The target is Replication-relaxation, from Bacillaceae.

Target sequence: MHHTIKFQERTMTILSKLDELAVADGRQLQEICALGGKRNTNRILARIESEGYLRSFRRQQKVYVLSKKGREVIGSERKVSSGGYLEHALMRNDIYLALDKPKDWRIECPVTYTGKYNRKQRIIPDVLTTVKRRLTLIEIDRTQRMQENRNKIALYADLQARYYRKTMKTPPAVQFYTVSDVRAEKLRRIVREVSAMDIEVMRA

Starting nanobody (VHH), numbered sequentially along the chain: QLQLVESGGGLVQAGGSLRLSCTASGSDYDMGWFRQGPGKEREFVAYIYWVDGETYYADSVKGRFTISRDNAKNTLYLQMNSLKSEDTAVYYCAAGEFYINIPRVWGKGTRVTVSS

The structures and binding effects described here, however plausible, are computed predictions, not measurements.

The first candidate carries I100L, which is predicted to make binding weaker than in the starting design, our initial reference. The binder's Ile100 rests against the target's Val111, Leu159 and Tyr163. Leucine is similarly hydrophobic but branches differently, so shape may matter here, although the variant cannot be placed reliably.

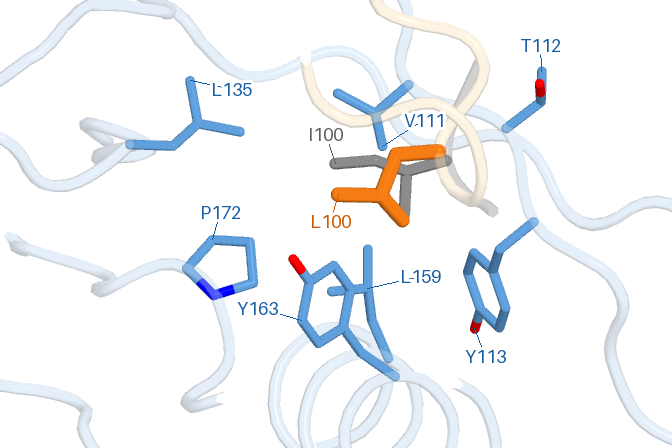
I100L near Val111, Leu159 and Tyr163, with the old side chain gray, the new one orange and target residues blue. Here and below, any dashes link polar atoms that lie close in one sampled model; a bond that most other predictions lack is treated as absent in the text.

Y99L seems to diminish predicted affinity. The binder's Tyr99 lies among the target's Tyr113, Arg162, Tyr163 and Lys166 and hydrogen-bonds to the Thr114 backbone. Leucine's contacts are uncertain, but it probably covers this surface less well than a flat ring.

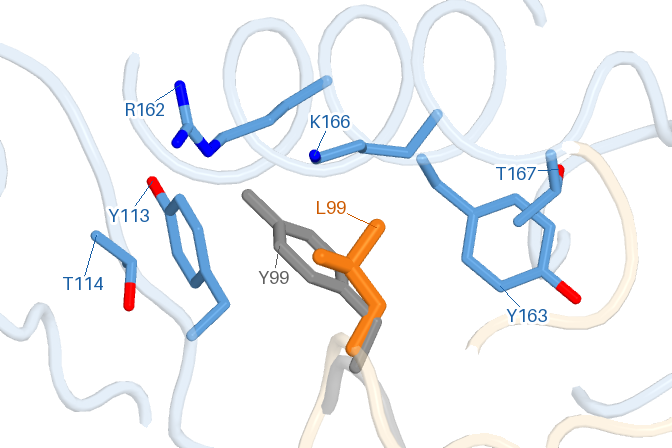
Y99L beside target Tyr113, Arg162, Tyr163 and Lys166.

In the Y49N/Y99D/R104T variant, modelled recognition of the target is poorer than in the reference. Besides the ring at 99, the binder gives up Tyr49, which leans on target Lys166, and Arg104, which hydrogen-bonds to target Thr130. No dependable structure emerges, and the three effects cannot be separated.

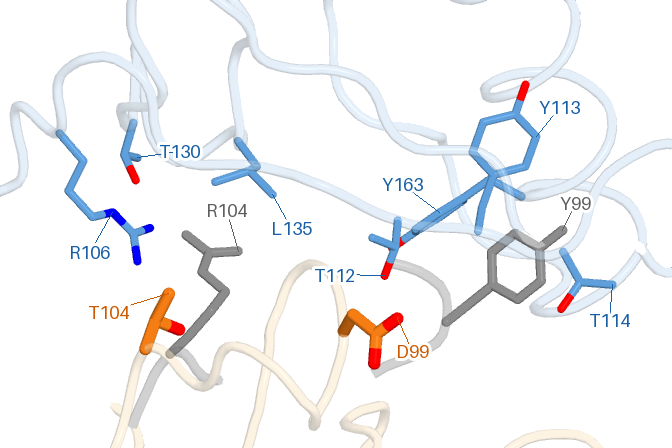
Y99D and R104T laid onto the earlier pose, near target Tyr113, Thr130 and Tyr163.

Against the target, the I102V form is predicted to perform on a par with the reference, and it is not kept. Valine is one carbon shorter, yet still reaches the target's hydrophobic Val111 and Leu128.

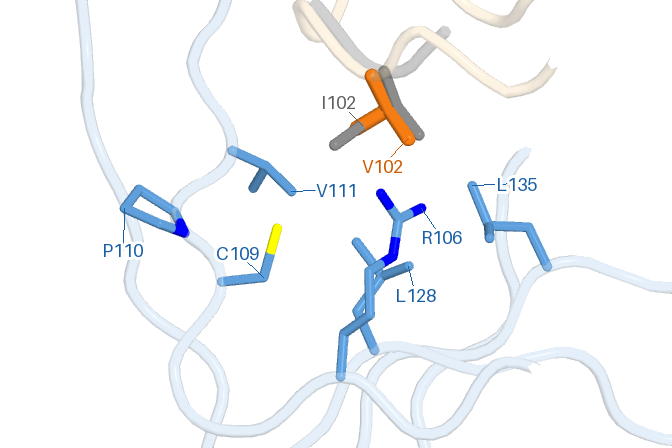
I102V beside target Val111 and Leu128.

Together, Y49D, V51N and R104L make computed binding weaker. In the reference, these positions meet target Lys166, the Thr167 and Met168 pair, and Thr130, respectively. Trading two packing side chains for small polar ones and removing a hydrogen-bond donor could each cost something, but the new arrangement is unresolved.

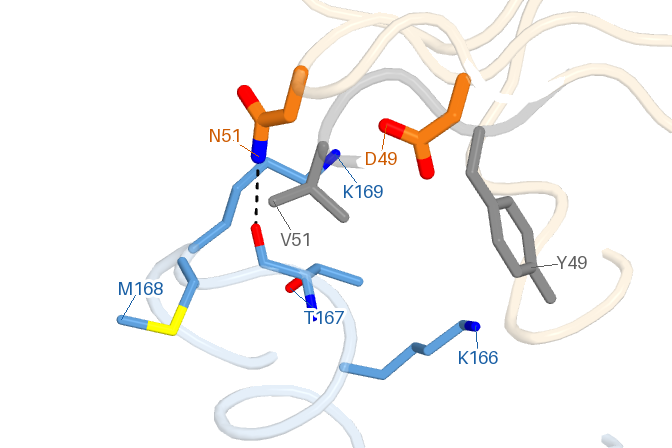
V51N and Y49D near target Lys166, Thr167 and Met168.

The combination V51Y/E54D/Y99F seems to enhance predicted affinity, and it becomes the reference. The binder's Tyr51 touches target Met168 but not Thr167, and its Asp54 preserves the salt bridge to target Lys166. Its Phe99 keeps the tyrosine's packing without the hydrogen bond, suggesting that the hydroxyl is dispensable. Target Lys169 switches salt-bridge partner from binder Glu97 to Asp30. No single replacement can take the credit.

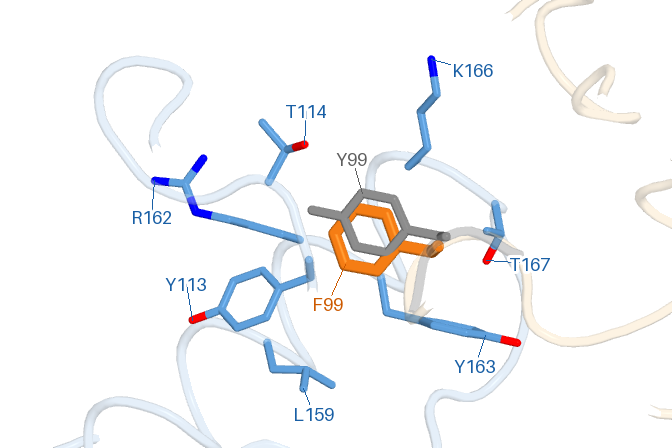
Y99F among target Tyr113, Arg162, Tyr163 and Lys166.

In the Y56S/E97T/I100A variant, predicted recognition is far poorer than in the reference. Binder Tyr56 only grazes target Lys166, but Glu97 hydrogen-bonds to target Tyr163, and Ile100 covers target Val111 and Leu159. The shorter side chains probably fall short of these partners, though no reliable structure confirms it.

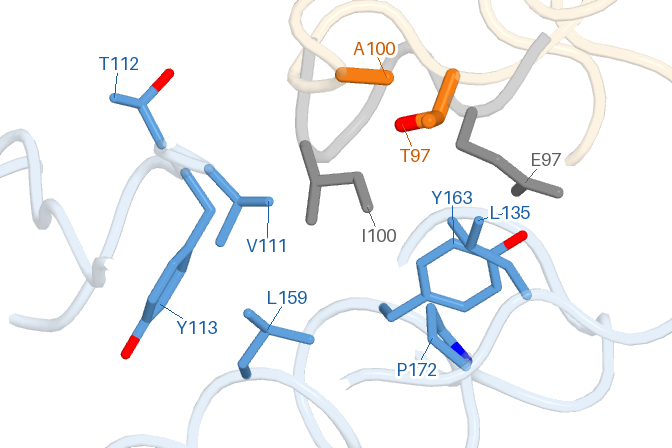
I100A and E97T laid onto the earlier pose, near target Val111, Leu159 and Tyr163.

Built on the current reference, the I102V form is predicted to perform worse. This time valine keeps target Leu128 but loses Val111, which may explain why a previously neutral replacement now has a cost.

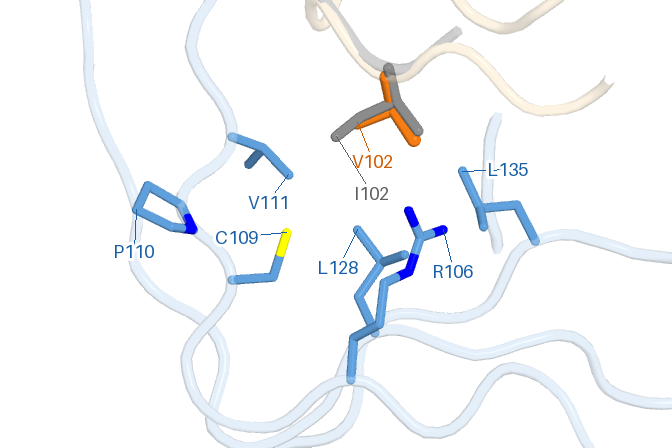
I102V with target Val111, Leu128 and Leu135.

P103L makes essentially no difference to computed binding and is set aside. Proline has no stable target contact, whereas the leucine's backbone hydrogen-bonds to target Arg106. Target Lys169 also exchanges binder Asp30 for Asp28 and Glu97. New contacts, then, need not bring a net gain.

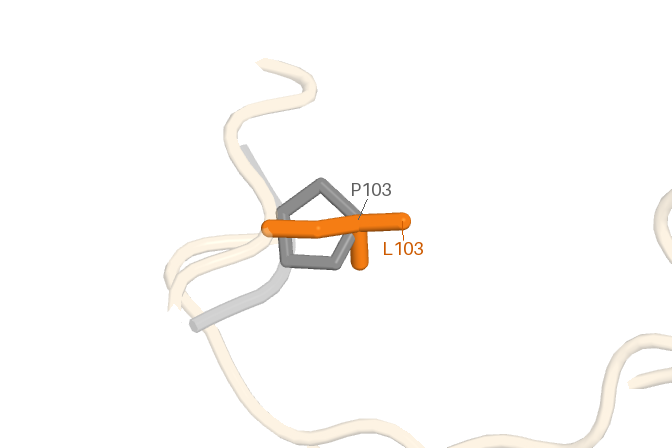
P103L, with no target residue close enough to draw.

The set W50Y/D54E/P103S seems to lower modelled affinity. Of the original binder residues, only Asp54 steadily engages the target, at Lys166, and glutamate retains its charge. The variant's placement is uncertain, and the contacts do not explain the loss.

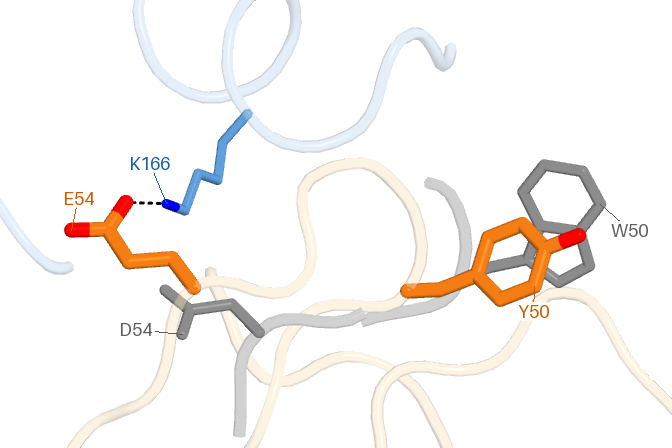
D54E and W50Y with target Lys166.

With W50Y alone, predicted recognition is about equal to that of the reference, which stays unchanged. Neither aromatic side chain holds a lasting contact with the target. The preceding loss therefore probably involves the other replacements, or the combination.

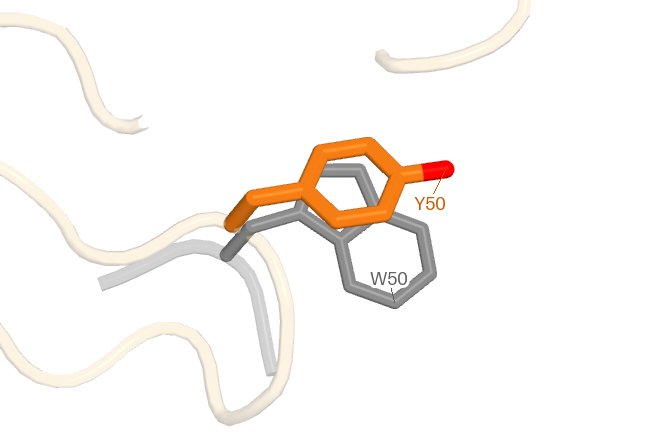
W50Y, with no target residue near enough to show.

The D30I/D52G/I100Y form is expected to perform far worse than the reference. It removes the acids that pair with target Lys169 and Lys166, and puts a bulky polar ring where isoleucine meets target Val111 and Leu159. Lost charge pairing and crowding are both plausible, but there is no trustworthy pose to check.

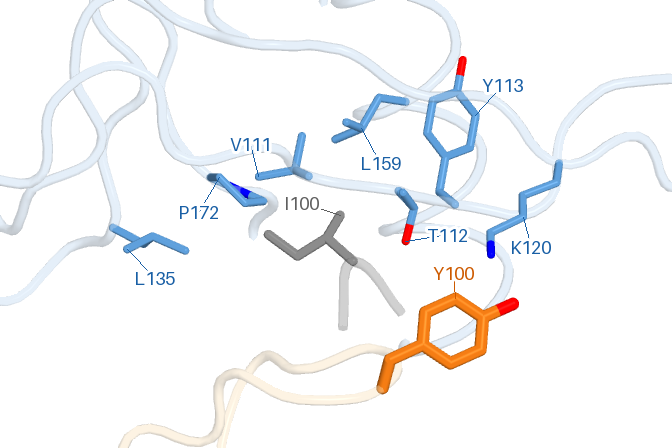
I100Y laid onto the earlier pose, near target Val111, Tyr113 and Leu159.

Y49G, E97A and R104K together make predicted binding far weaker. Glycine removes the ring lying against target Lys166 and Thr167, alanine cannot keep the hydrogen bond to target Tyr163, and lysine may not reproduce arginine's bond to target Thr130. With the new geometry uncertain, any of these could contribute.

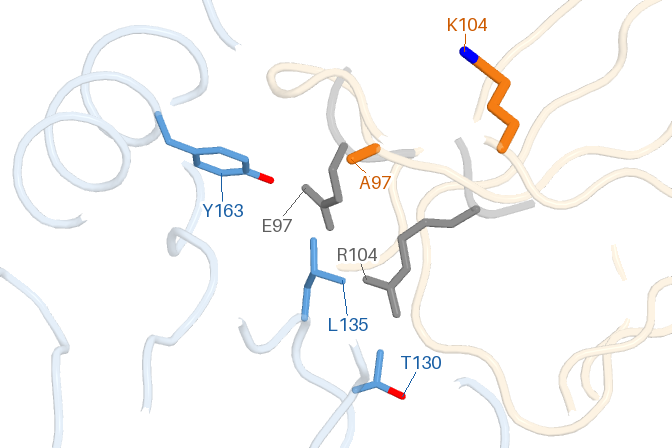
E97A and R104K near target Thr130, Leu135 and Tyr163.

P103M seems to enhance predicted affinity greatly, and this candidate becomes the reference. Neither proline nor methionine makes a steady contact with the target, but the binder shifts its position. Its Tyr49 gains a hydrogen bond to target Thr114, Tyr56 settles against that threonine, and Tyr51 reaches target Lys166. Some contacts go, including the salt bridge from binder Asp30 to target Lys169. Removing proline may free the loop, yet leucine removes it too without benefit, so methionine's particular advantage remains unexplained.

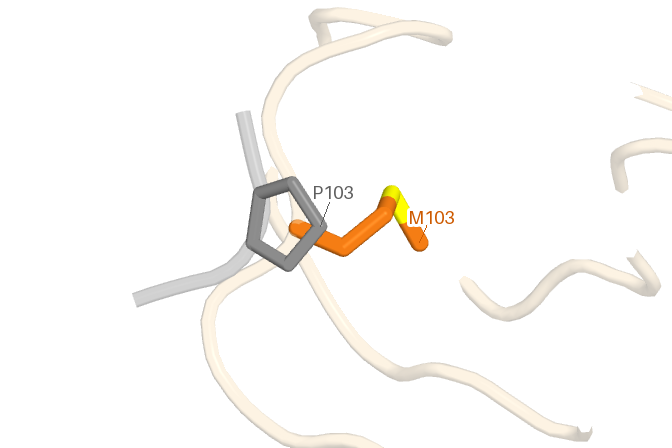
P103M, with no target residue within drawing range.

In the I100F variant, modelled recognition is far poorer than in this reference. After the shift, binder Ile100 touches target Thr112 and Lys120 and pairs backbone to backbone with Thr112. Phenylalanine instead sits among target Val111, Tyr113, Tyr163 and Pro172. The binder moves again, and its Tyr49 and Glu97 lose their hydrogen bonds to target Thr114 and Tyr163. The new ring may compete for the patch that binder Phe99 occupies in the reference.

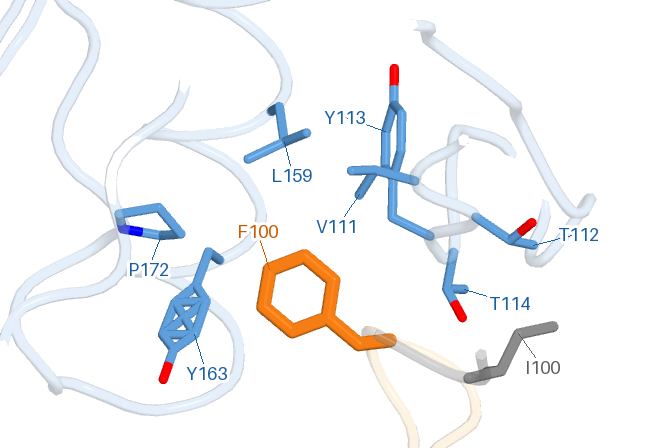
I100F among target Val111, Tyr113, Tyr163 and Pro172.

The W50Y/I102V/M103I form is computed to perform far worse than the reference. Binder position 50 still has no steady partner. Val102 lies against target Val111 and Leu128, where isoleucine only brushes the surface, and the Ile103 backbone bonds to target Arg106. However, the pose shifts, and the contacts that binder Tyr49, Tyr51 and Tyr56 gained with P103M disappear. Losing methionine is a plausible cause, though it is not isolated here.

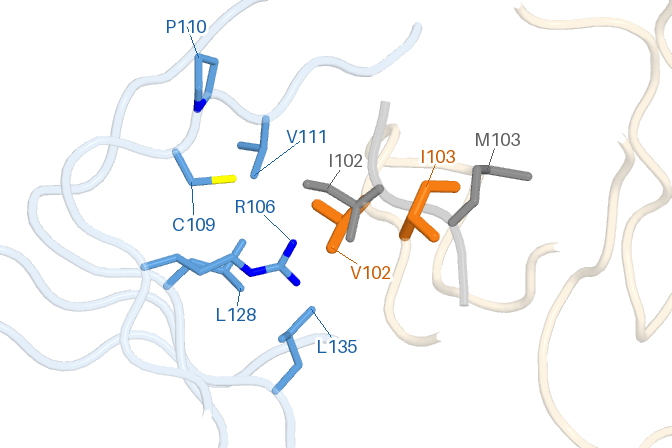
I102V and M103I near target Arg106, Val111 and Leu128.

Y51H, D54L and I102V together make predicted binding far weaker. Binder His51 keeps target Met168 and bonds to the Thr167 backbone, but lacks tyrosine's contact with target Lys166. Leu54 merely skims that lysine, where aspartate forms a salt bridge, and Val102 touches target Leu128. A looser hold on Lys166 may outweigh the new contacts, although the replacements cannot be judged separately.

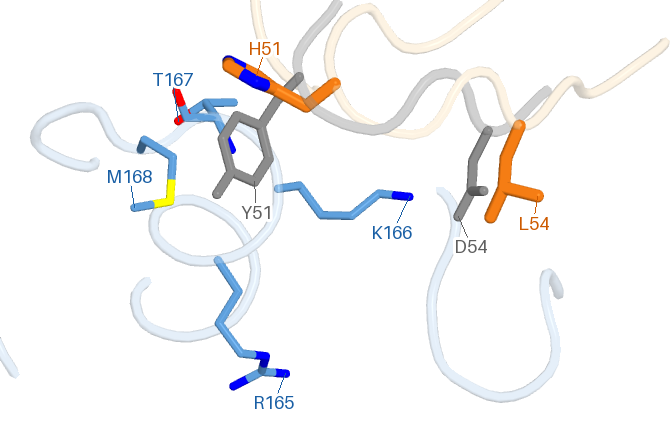
Y51H and D54L beside target Lys166, Thr167 and Met168.

The best design overall carries V51Y, E54D, Y99F and P103M. It is predicted to bind far better than the start, with a confidently modelled interface.

Final sequence: QLQLVESGGGLVQAGGSLRLSCTASGSDYDMGWFRQGPGKEREFVAYIYWYDGDTYYADSVKGRFTISRDNAKNTLYLQMNSLKSEDTAVYYCAAGEFFINIMRVWGKGTRVTVSS

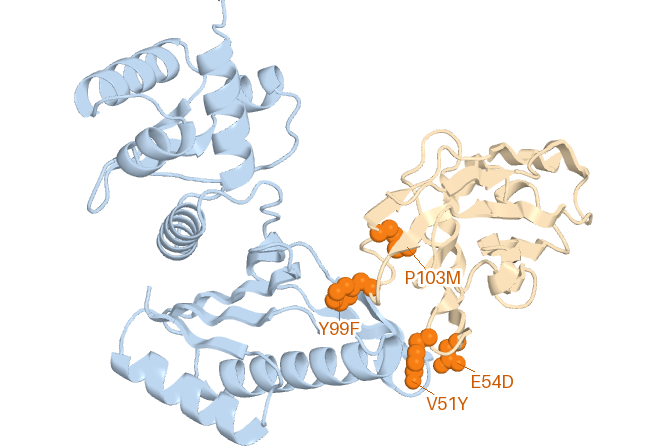
The final complex, with the target pale blue, the binder pale orange and side chains that differ from the start as orange spheres.

The predictions favor a binder that covers the target's hydrophobic strand and helix surface with aromatic rings. In the final pose, binder Phe98 and Phe99 share target Tyr113, Leu159 and Tyr163, with Phe99 also reaching Val111, Leu135 and Pro172. Beside them, binder Ile100 and Asn101 hydrogen-bond to the target backbone at Thr112, and Glu97 bonds to target Tyr163.

They also favor acids facing the target's lysines: binder Asp52 and Asp54 for Lys166, and Asp28 and Glu97 for Lys169. Binder tyrosines at 49, 51 and 56 extend the interface over target Thr114, Asn118, Lys166 and Met168. Methionine is preferred at binder position 103, apparently for an indirect effect on the pose.

On the binder, the predictions argue against leucine at 99, leucine or phenylalanine at 100, and valine at 102, which is neutral at best. Combinations that strip away the interface's acids or aromatic rings are likewise disfavored.